The target is a plasmid stabilization system protein from Campylobacterota; its sequence, which may be one domain of the whole: MVYNIQYDPKALKQLKKLDKSIALLILDGIEEFASNPVLTKIKKLKTPFDGAYRLRICDYRVVFYQEDNLMLISKIAHRKDVYI
The starting binder, a nanobody of 119 residues numbered sequentially from its first: QVKLQESGGGLVQPGGSLRLSCASSVPISRINIMGWYRQAPGKQRELVAGITKRGMTVYADSVKGRFTISRDDAKNTVFLQMNSLTTEDTAVYYCNALAIRGGRVVHYWGQGTQVTVSS

Backbone model:
Amino acid sequence: MVYNIQYDPKALKQLKKLDKSIALLILDGIEEFASNPVLTKIKKLKTPFDGAYRLRICDYRVVFYQEDNLMLISKIAHRKDVYI
Amino acid sequence: QVKLQESGGGLVQPGGSLRLSCASSVPISRINIMGWYRQAPGKQRELVAGITKRGMTVYADSVKGRFTISRDDAKNTVFLQMNSLTTEDTAVYYCNALAIRGGRVVHYWGQGTQVTVSS
């Protein structure tokens, strides 16, 4: 695993609201990126979200911060609900 | 294009055990989620267990601690070990492969195997 993954409590709450199979798909996609980062799957975010990235998984978007070998998941939302 | 074949169903007494198998026509290492669903008469099909290609698992609350999903990538097979069965577990059990195709979730289904828990 290239990155250690941590989840913000708000991101965990967002996952709990999703259908179990969709939540599992998102978790798998996060784990896959952490072990084999593919830069075309992410977008670096601008001010005021400096230091954050957006990862695409199907119709969902994962916002995370990355520092050293840590990947902190801060938001998980459907692409229509992501205002960044 | 993904063909799935379940086996291992049957009649079992309450408290008993069964092990279901699902053989895949394609490498399961290429499938995002392999899983088991079940459908009892008059009910909607429900997720029982799922396993990702990296081994992360999810279970329905009603089966946690009694059922275990596992995978054998070399045999292209996914298993469901079912222990401490009750009559409420009686259903047709379906193997499922969840893949992303063209950015969309696609499900592939087996034909189902009957599990009957009865005295």
Every structure here, and every effect on binding, is computed from models and has yet to be tested by experiment.

## Candidate 1: positions 32 and 59

Asn32, in the binder's CDR1, rests against Leu25 of the target. Tyr59, in CDR2, only grazes the target's Lys20. Do the mutations asparagine 32 to leucine and tyrosine 59 to phenylalanine, made together, leave binding intact?

No, they are predicted to impair it severely, so the starting design remains the running best. The model finds no reliable placement for the variant, which leaves no new contacts to read. Leucine against a target leucine is reasonable chemistry, and phenylalanine differs from tyrosine only by a lost hydroxyl, so the old contacts do not explain the size of the drop.

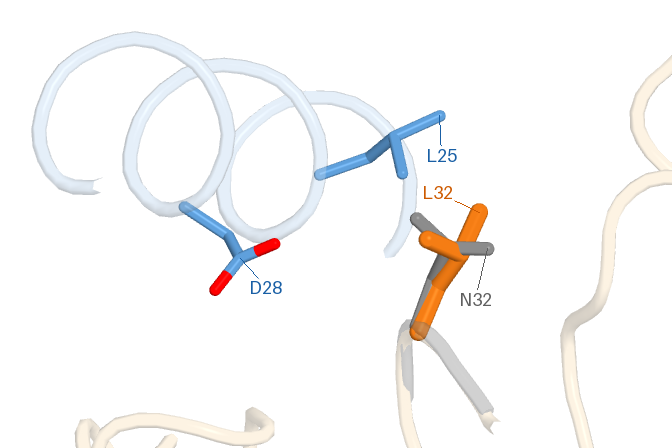
Asparagine 32 to leucine, with the old side chain in gray, the new one in orange and the target's Leu25 and Asp28 in blue; the variant is laid onto the earlier design's pose. Here and below, any dashes link polar atoms that lie close in one sampled model; some don't hold up in repeat predictions, and the text doesn't count them.

## Candidate 2: positions 59 and 98

Leu98 sits in CDR3 and packs against the target's Leu25, while Tyr59 has its faint contact with Lys20. Do tyrosine 59 to tryptophan and leucine 98 to tyrosine improve binding to the target?

No, they are expected to make it much worse, and the running best does not change. Again the variant has no dependable modelled pose. Both new side chains are bulkier than the ones they replace, so crowding is a plausible cause, though the pair cannot show which position matters more.

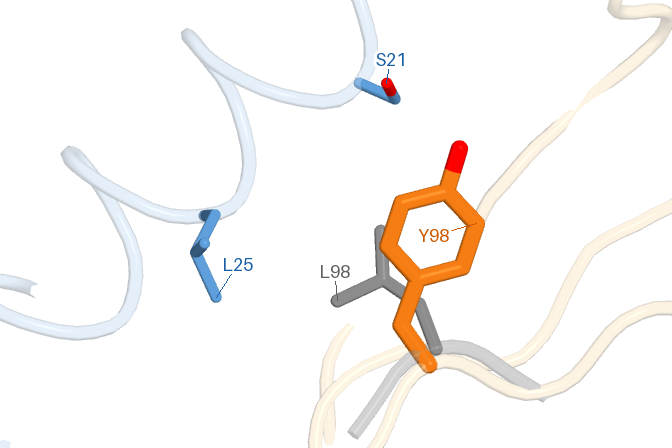
Leucine 98 to tyrosine near the target's Ser21 and Leu25, with the variant laid onto the earlier design's pose.

## Candidate 3: positions 57 and 103

Thr57 in CDR2 lightly touches the target's Leu24, and Gly103 in CDR3 lightly touches Cys58. Rank the double mutant, threonine 57 to serine with glycine 103 to valine, against the running best: which binds the target more strongly?

The running best does, by a wide predicted margin, and it stays in place. The variant's position on the target cannot be modelled with confidence. Serine is a small change from threonine, but valine puts a branched side chain where glycine has none, and a lack of room for it may be part of the problem.

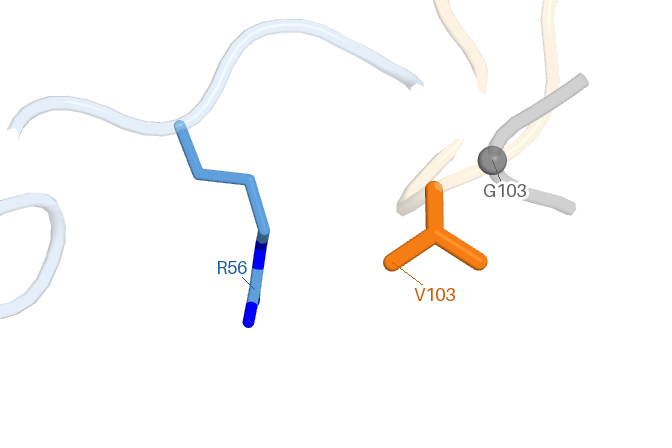
Glycine 103 to valine, shown with the target's Arg56.

## Candidate 4: positions 54 and 56

Two neighbors in CDR2 change here. Arg54 lies against the target's acidic Glu31 and Glu32, and Met56 packs among Leu24, Leu27 and Glu31. Explain how arginine 54 to isoleucine plus methionine 56 to arginine changes binding to the target.

It erodes binding badly, according to the prediction, and the running best is kept. No trustworthy pose emerges. The pair moves the positive charge from position 54 to position 56, so a likely cost is that isoleucine offers the two glutamates no opposite charge.

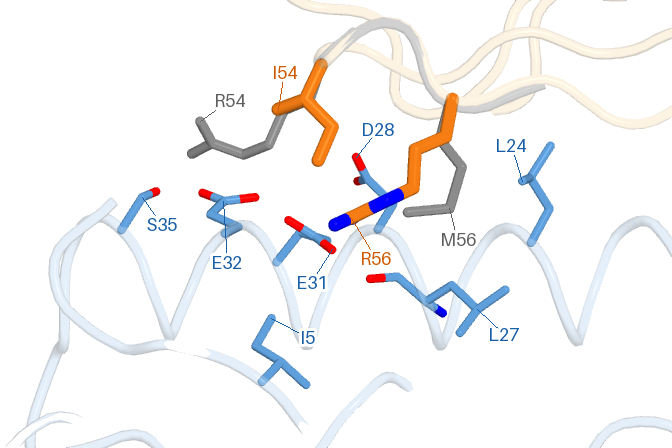
Methionine 56 to arginine and arginine 54 to isoleucine near the target's Ile5, Leu24, Leu27, Asp28, Glu31, Glu32 and Ser35, with the variant laid onto the earlier design's pose.

## Candidate 5: positions 56 and 100

Met56 has the same contacts with Leu24, Leu27 and Glu31, and Ile100, in CDR3, packs on the target's Leu25 and Cys58. Do methionine 56 to arginine and isoleucine 100 to phenylalanine leave binding intact?

No, the computed effect is a large loss, and the running best carries on unchanged. The variant does not settle into a convincing modelled position. Arginine could attract Glu31, but it also places a charge beside two leucines that methionine suits better, which may outweigh the attraction. The larger phenylalanine could contribute too; the pair does not separate them.

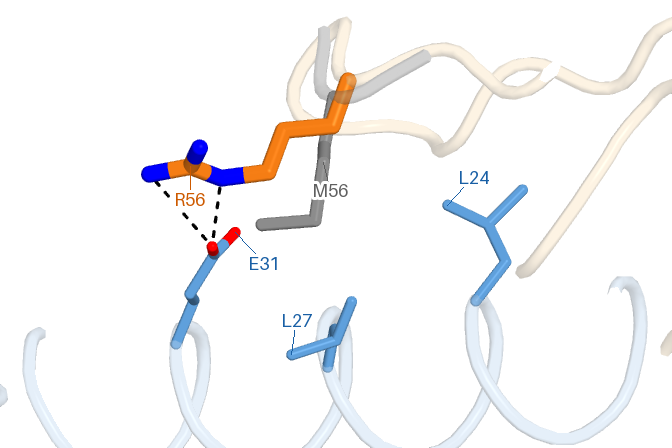
Methionine 56 to arginine beside the target's Leu24, Leu27 and Glu31.

## Candidate 6: positions 32 and 100

Asn32 packs on the target's Leu25, and Ile100 on Leu25 and Cys58. Do asparagine 32 to alanine and isoleucine 100 to valine improve binding to the target?

Yes, binding is predicted to be better, and this double mutant becomes the running best. Ala32 now makes only slight contact with Leu25, while Val100 still packs on both Leu25 and Cys58. The gain may come from no longer pressing a polar asparagine against a nonpolar leucine, but the two mutations arrive together and share the credit.

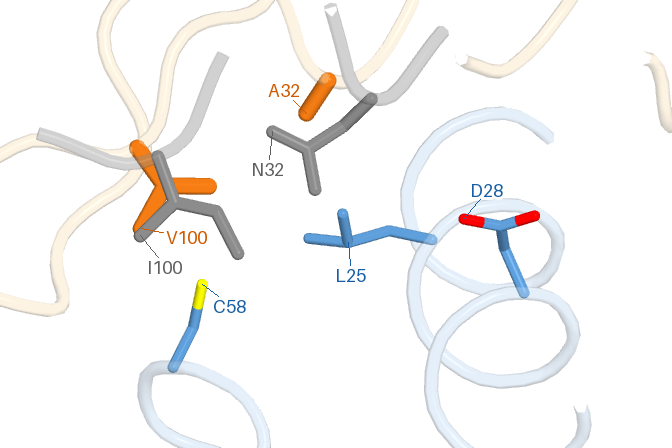
Isoleucine 100 to valine and asparagine 32 to alanine, with the target's Leu25, Asp28 and Cys58.

## Candidate 7: positions 56 and 58

In the running best, Met56 packs on the target's Leu27, Asp28 and Glu31, and Val58, also in CDR2, packs on Lys20 and Leu24. Rank methionine 56 to aspartate with valine 58 to glutamate against the running best: which binds the target more strongly?

The running best is modelled as far stronger and keeps its place. The variant has no credible pose. Glutamate at 58 might have paired with Lys20, but aspartate at 56 faces Asp28 and Glu31, and repulsion between like charges is a probable reason for the loss.

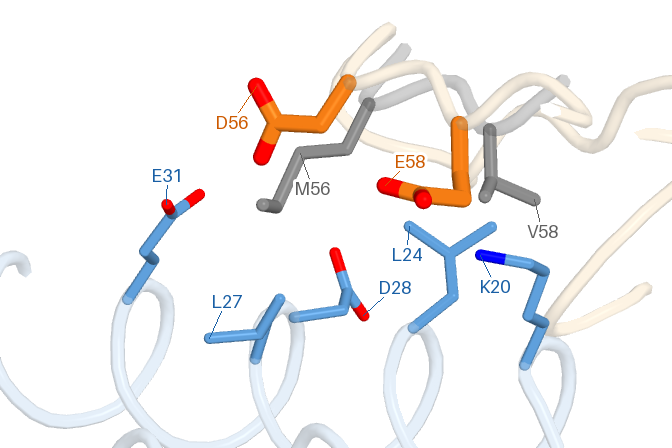
Methionine 56 to aspartate and valine 58 to glutamate, with the target's Lys20, Leu24, Leu27, Asp28 and Glu31.

## Candidate 8: positions 58 and 98

Val58 packs on Lys20 and Leu24 of the target, and Leu98 now has only light contact with Ser21 and Leu25. Explain how valine 58 to isoleucine plus leucine 98 to aspartate changes binding to the target.

It weakens binding greatly in the prediction, so the running best holds. The modelling leaves the variant's placement unresolved. Isoleucine is a modest enlargement of valine, whereas aspartate brings a negative charge close to nonpolar Leu25, which is the likelier trouble, though the pair does not prove it.

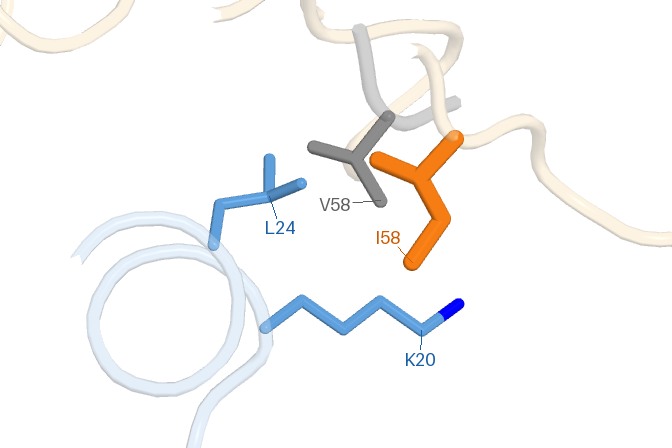
Valine 58 to isoleucine beside the target's Lys20 and Leu24.

## Candidate 9: positions 50 and 56

Gly50, at the start of CDR2, just reaches the target's Leu24. Met56 packs on Leu27, Asp28 and Glu31. Do glycine 50 to lysine and methionine 56 to leucine leave binding intact?

No, a large loss is predicted, and the running best is retained. The variant cannot be placed with any assurance. Leucine is nonpolar like methionine, so the more suspect change is lysine, a long charged side chain where glycine takes up almost no space next to Leu24. That remains an inference from a paired test.

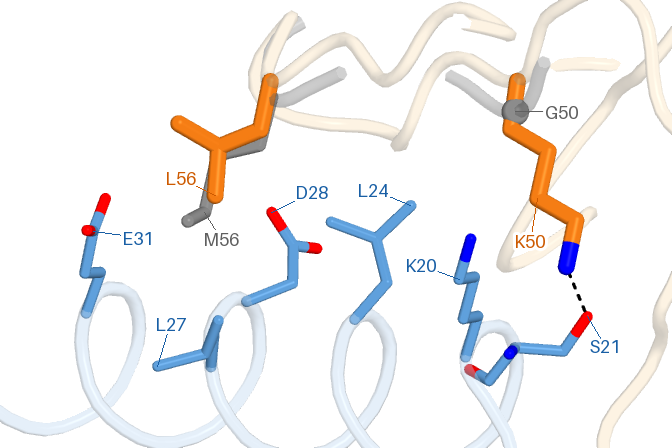
Methionine 56 to leucine and glycine 50 to lysine, with the target's Lys20, Ser21, Leu24, Leu27, Asp28 and Glu31.

## Candidate 10: positions 98 and 104

Leu98 lightly touches the target's Ser21 and Leu25. Arg104, in CDR3, lies close to the target's Arg79, one positive charge near another. Do leucine 98 to isoleucine and arginine 104 to isoleucine improve binding to the target?

No, they are expected to make it much worse, and the running best stands. No firm pose is available for the variant. Removing a like charge near Arg79 ought to help, and isoleucine is as nonpolar as leucine, so the contacts offer no good explanation for this result.

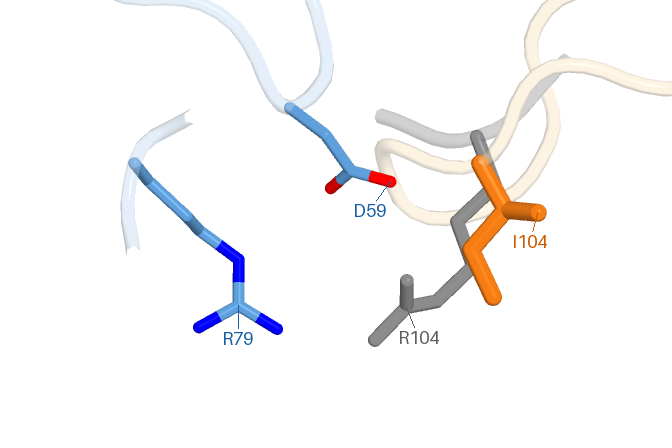
Arginine 104 to isoleucine near the target's Asp59 and Arg79.

## Candidate 11: positions 33 and 58

Ile33, in CDR1, packs on the target's Leu24 and Leu25, and Val58 in CDR2 packs on Lys20 and Leu24. Rank isoleucine 33 to valine with valine 58 to leucine against the running best: which binds the target more strongly?

The variant appears stronger in the prediction, and it becomes the running best. Val33 keeps its packing on Leu25, and Leu58 packs on Leu24. Elsewhere, the binder's Tyr37 gains hydrogen bonds to the target's Asp19 and Ser21, and the side chain of Arg54 gains one to the backbone of Asp28. These added polar contacts probably account for some of the improvement, which belongs to the pair as a whole.

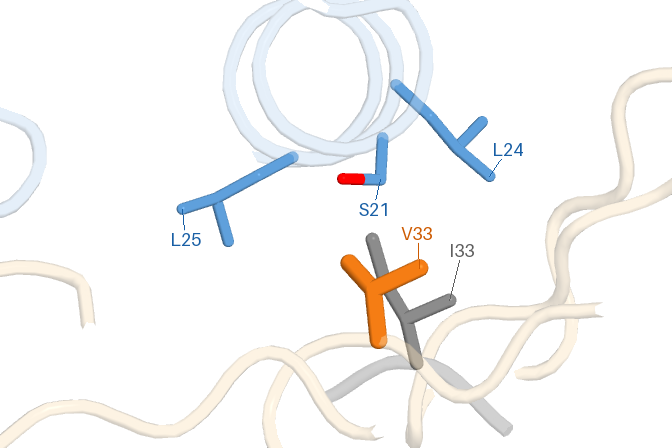
Isoleucine 33 to valine beside the target's Ser21, Leu24 and Leu25.

## Candidate 12: positions 54 and 103

Arg54 now packs on the target's Asp28 and Glu32, forms a salt bridge with Asp28 and hydrogen-bonds to that residue's backbone. Gly103 shares a backbone-to-backbone hydrogen bond with Asp59. Explain how arginine 54 to phenylalanine plus glycine 103 to histidine changes binding to the target.

It erodes binding heavily by prediction, and the running best is unchanged. This time the contacts can be read. Phe54 packs on Asp28, Glu31 and Glu32, and His103 only brushes Arg56, Cys58 and Asp59 of the target. The binder's Lys53 picks up salt bridges with Asp28 and Glu32, but Tyr37 loses both its hydrogen bonds, and Val33 shifts from Leu25 to Leu24. Phenylalanine has no charge to offer an acidic patch, a likely part of the cost.

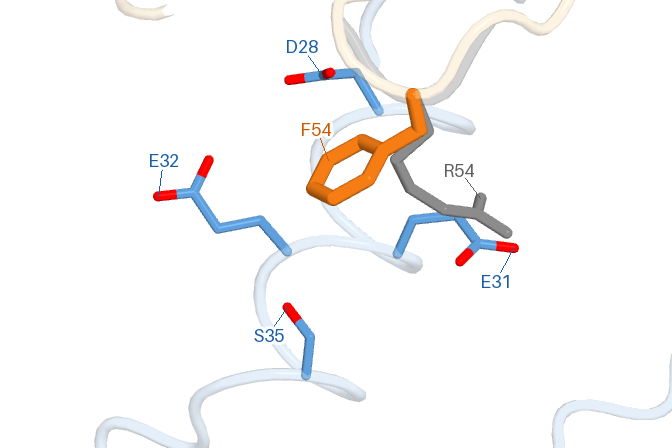
Arginine 54 to phenylalanine near the target's Asp28, Glu31, Glu32 and Ser35, with the old binder laid onto the new pose.

## Candidate 13: positions 33 and 56

Val33 packs on the target's Leu25, and Met56 now packs on Leu24, Leu27, Asp28 and Glu31. Do valine 33 to alanine and methionine 56 to glutamine leave binding intact?

No, they are predicted to impair it strongly, and the running best remains. The variant's pose is too uncertain to interpret. Glutamine is polar where methionine meets two leucines, which may explain part of the loss; the smaller alanine may also give up packing at 33.

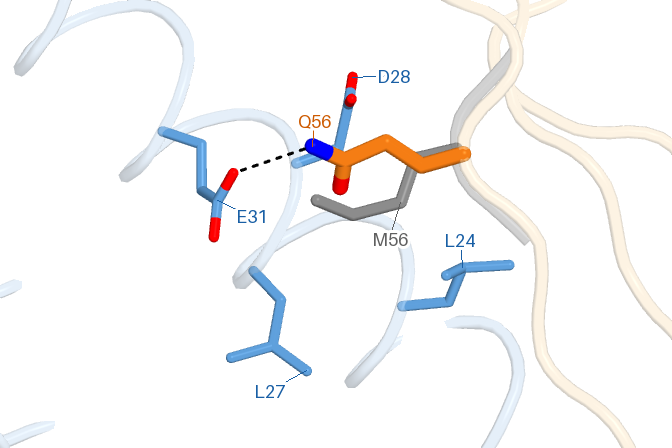
Methionine 56 to glutamine, with the target's Leu24, Leu27, Asp28 and Glu31.

## Candidate 14: positions 50 and 103

Gly50 lightly touches the target's Leu24, and Gly103 has its backbone-to-backbone hydrogen bond with Asp59. Do glycine 50 to serine and glycine 103 to proline improve binding to the target?

No, binding is predicted to be worse, though the drop is less severe than a collapse, and the running best stays. Ser50 touches Leu24 as lightly as before. Pro103 keeps the hydrogen bond and even adds packing on Asp59. The losses lie elsewhere: Tyr37 no longer hydrogen-bonds to Asp19, and Leu98 no longer packs on Leu25. Those lost contacts plausibly outweigh the new one.

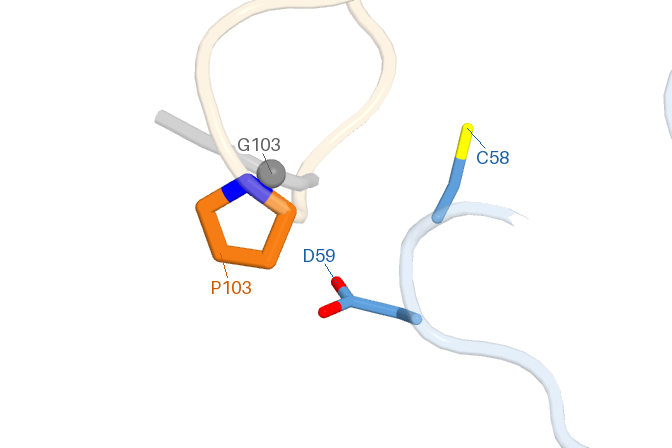
Glycine 103 to proline beside the target's Cys58 and Asp59.

## Candidate 15: positions 33 and 54

Val33 packs on the target's Leu25, while Arg54 holds Asp28 through a salt bridge and a hydrogen bond to its backbone, and also packs on Glu32. Rank valine 33 to histidine with arginine 54 to glutamine against the running best: which binds the target more strongly?

The running best is computed to bind much more strongly, and it is kept. The variant yields no pose worth interpreting. Glutamine is polar but uncharged, so it cannot replace the salt bridge with Asp28, a reasonable partial explanation. Histidine's effect at 33 cannot be separated from it.

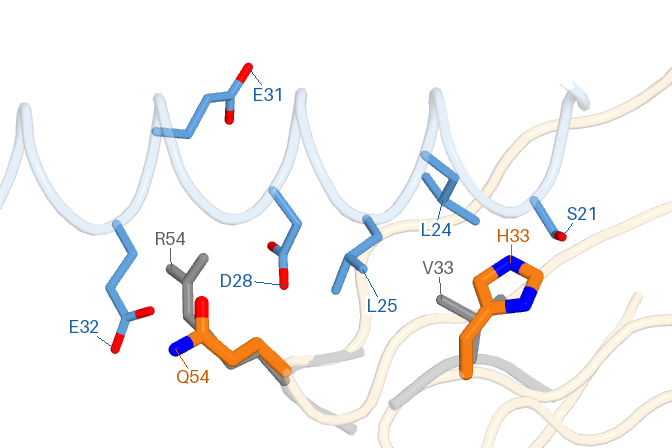
Valine 33 to histidine and arginine 54 to glutamine near the target's Ser21, Leu24, Leu25, Asp28, Glu31 and Glu32, with the variant laid onto the earlier design's pose.

## Candidate 16: positions 32 and 104

Ala32 barely meets the target's Leu25. Arg104 packs on Asp59 but sits near the like-charged Arg79. Explain how alanine 32 to leucine plus arginine 104 to threonine changes binding to the target.

It boosts binding, the prediction says, and the double mutant becomes the running best. Leu32 packs on Leu25 and Cys58, and Thr104 touches Asp59 and Arg79 only lightly. The backbones of Gly103 and Val105 gain hydrogen bonds to Arg79 and Asp59 respectively. In exchange, Gly103 loses its backbone bond with Asp59, Val100 its packing on Cys58, and Val105 its packing on Ile22. Added nonpolar contact at 32 and relief of like charges at 104 may both help, but the pair does not divide the credit.

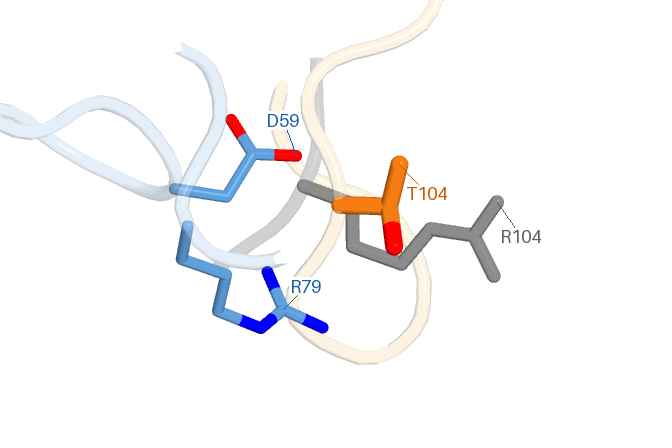
Arginine 104 to threonine, with the target's Asp59 and Arg79.

## Candidate 17: positions 58 and 107

Leu58 packs on the target's Lys20 and Leu24, and His107, in CDR3, grazes Asp19, Ser21 and Ile22. Do leucine 58 to isoleucine and histidine 107 to leucine leave binding intact?

No, a large loss is predicted, and the running best is not replaced. Ile58 keeps Leu24 but drops Lys20, Leu107 packs on Asp19, and Val33 gains packing on Ser21. Leucine is a poor chemical match for a charged aspartate, yet these modest shifts do not fully explain so large a fall.

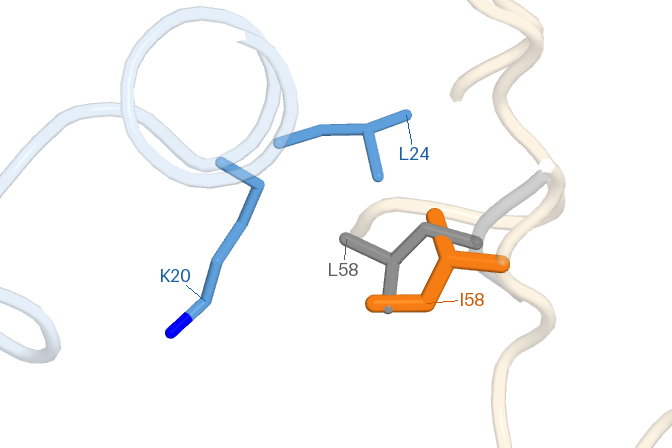
Leucine 58 to isoleucine beside the target's Lys20 and Leu24.

## The design that remains

Which design is best overall? It is the one from candidate 16, predicted to bind far better than the start. It carries leucine 32, valine 33, leucine 58, valine 100 and threonine 104: QVKLQESGGGLVQPGGSLRLSCASSVPISRILVMGWYRQAPGKQRELVAGITKRGMTLYADSVKGRFTISRDDAKNTVFLQMNSLTTEDTAVYYCNALAVRGGTVVHYWGQGTQVTVSS

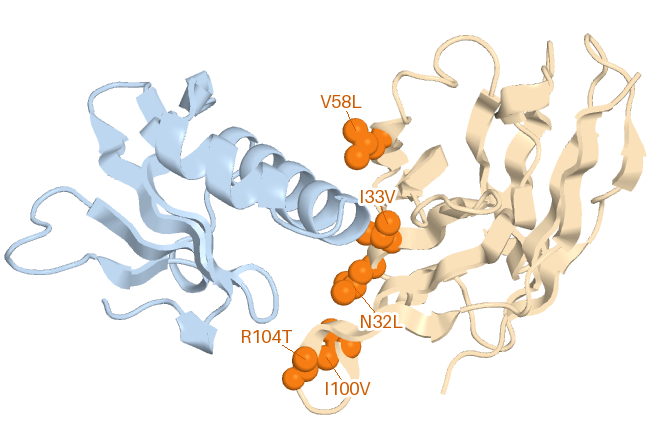
The whole final complex, with the target in pale blue, the binder in pale orange and the side chains that differ from the start as orange spheres.

What does this target want from a binder? The predictions favor nonpolar side chains over its leucines: leucine at 32 and 58, valine at 33 and 100, and the original methionine at 56 and leucine at 98. Shape seems to matter as well as polarity, since isoleucine at 58 appears only in losing pairs. Context matters too: leucine at 32 loses in one pair and wins in another.

Beside Asp28 and Glu32, the predictions favor arginine at 54; isoleucine, phenylalanine and glutamine there all come in losing pairs. Near Arg79, threonine at 104 looks preferable to another positive charge. Thr52, which packs on Leu24 and hydrogen-bonds to Asp28, and Tyr37, which hydrogen-bonds to Asp19 and Ser21, are worth keeping, though neither is varied.

What is best avoided? Charged or polar replacements at 56, an acid at 98, and anything larger than glycine at 50 or 103 all accompany predicted losses. Because every candidate changes two positions at once, these are leanings rather than proofs, and single mutations would be the way to test them.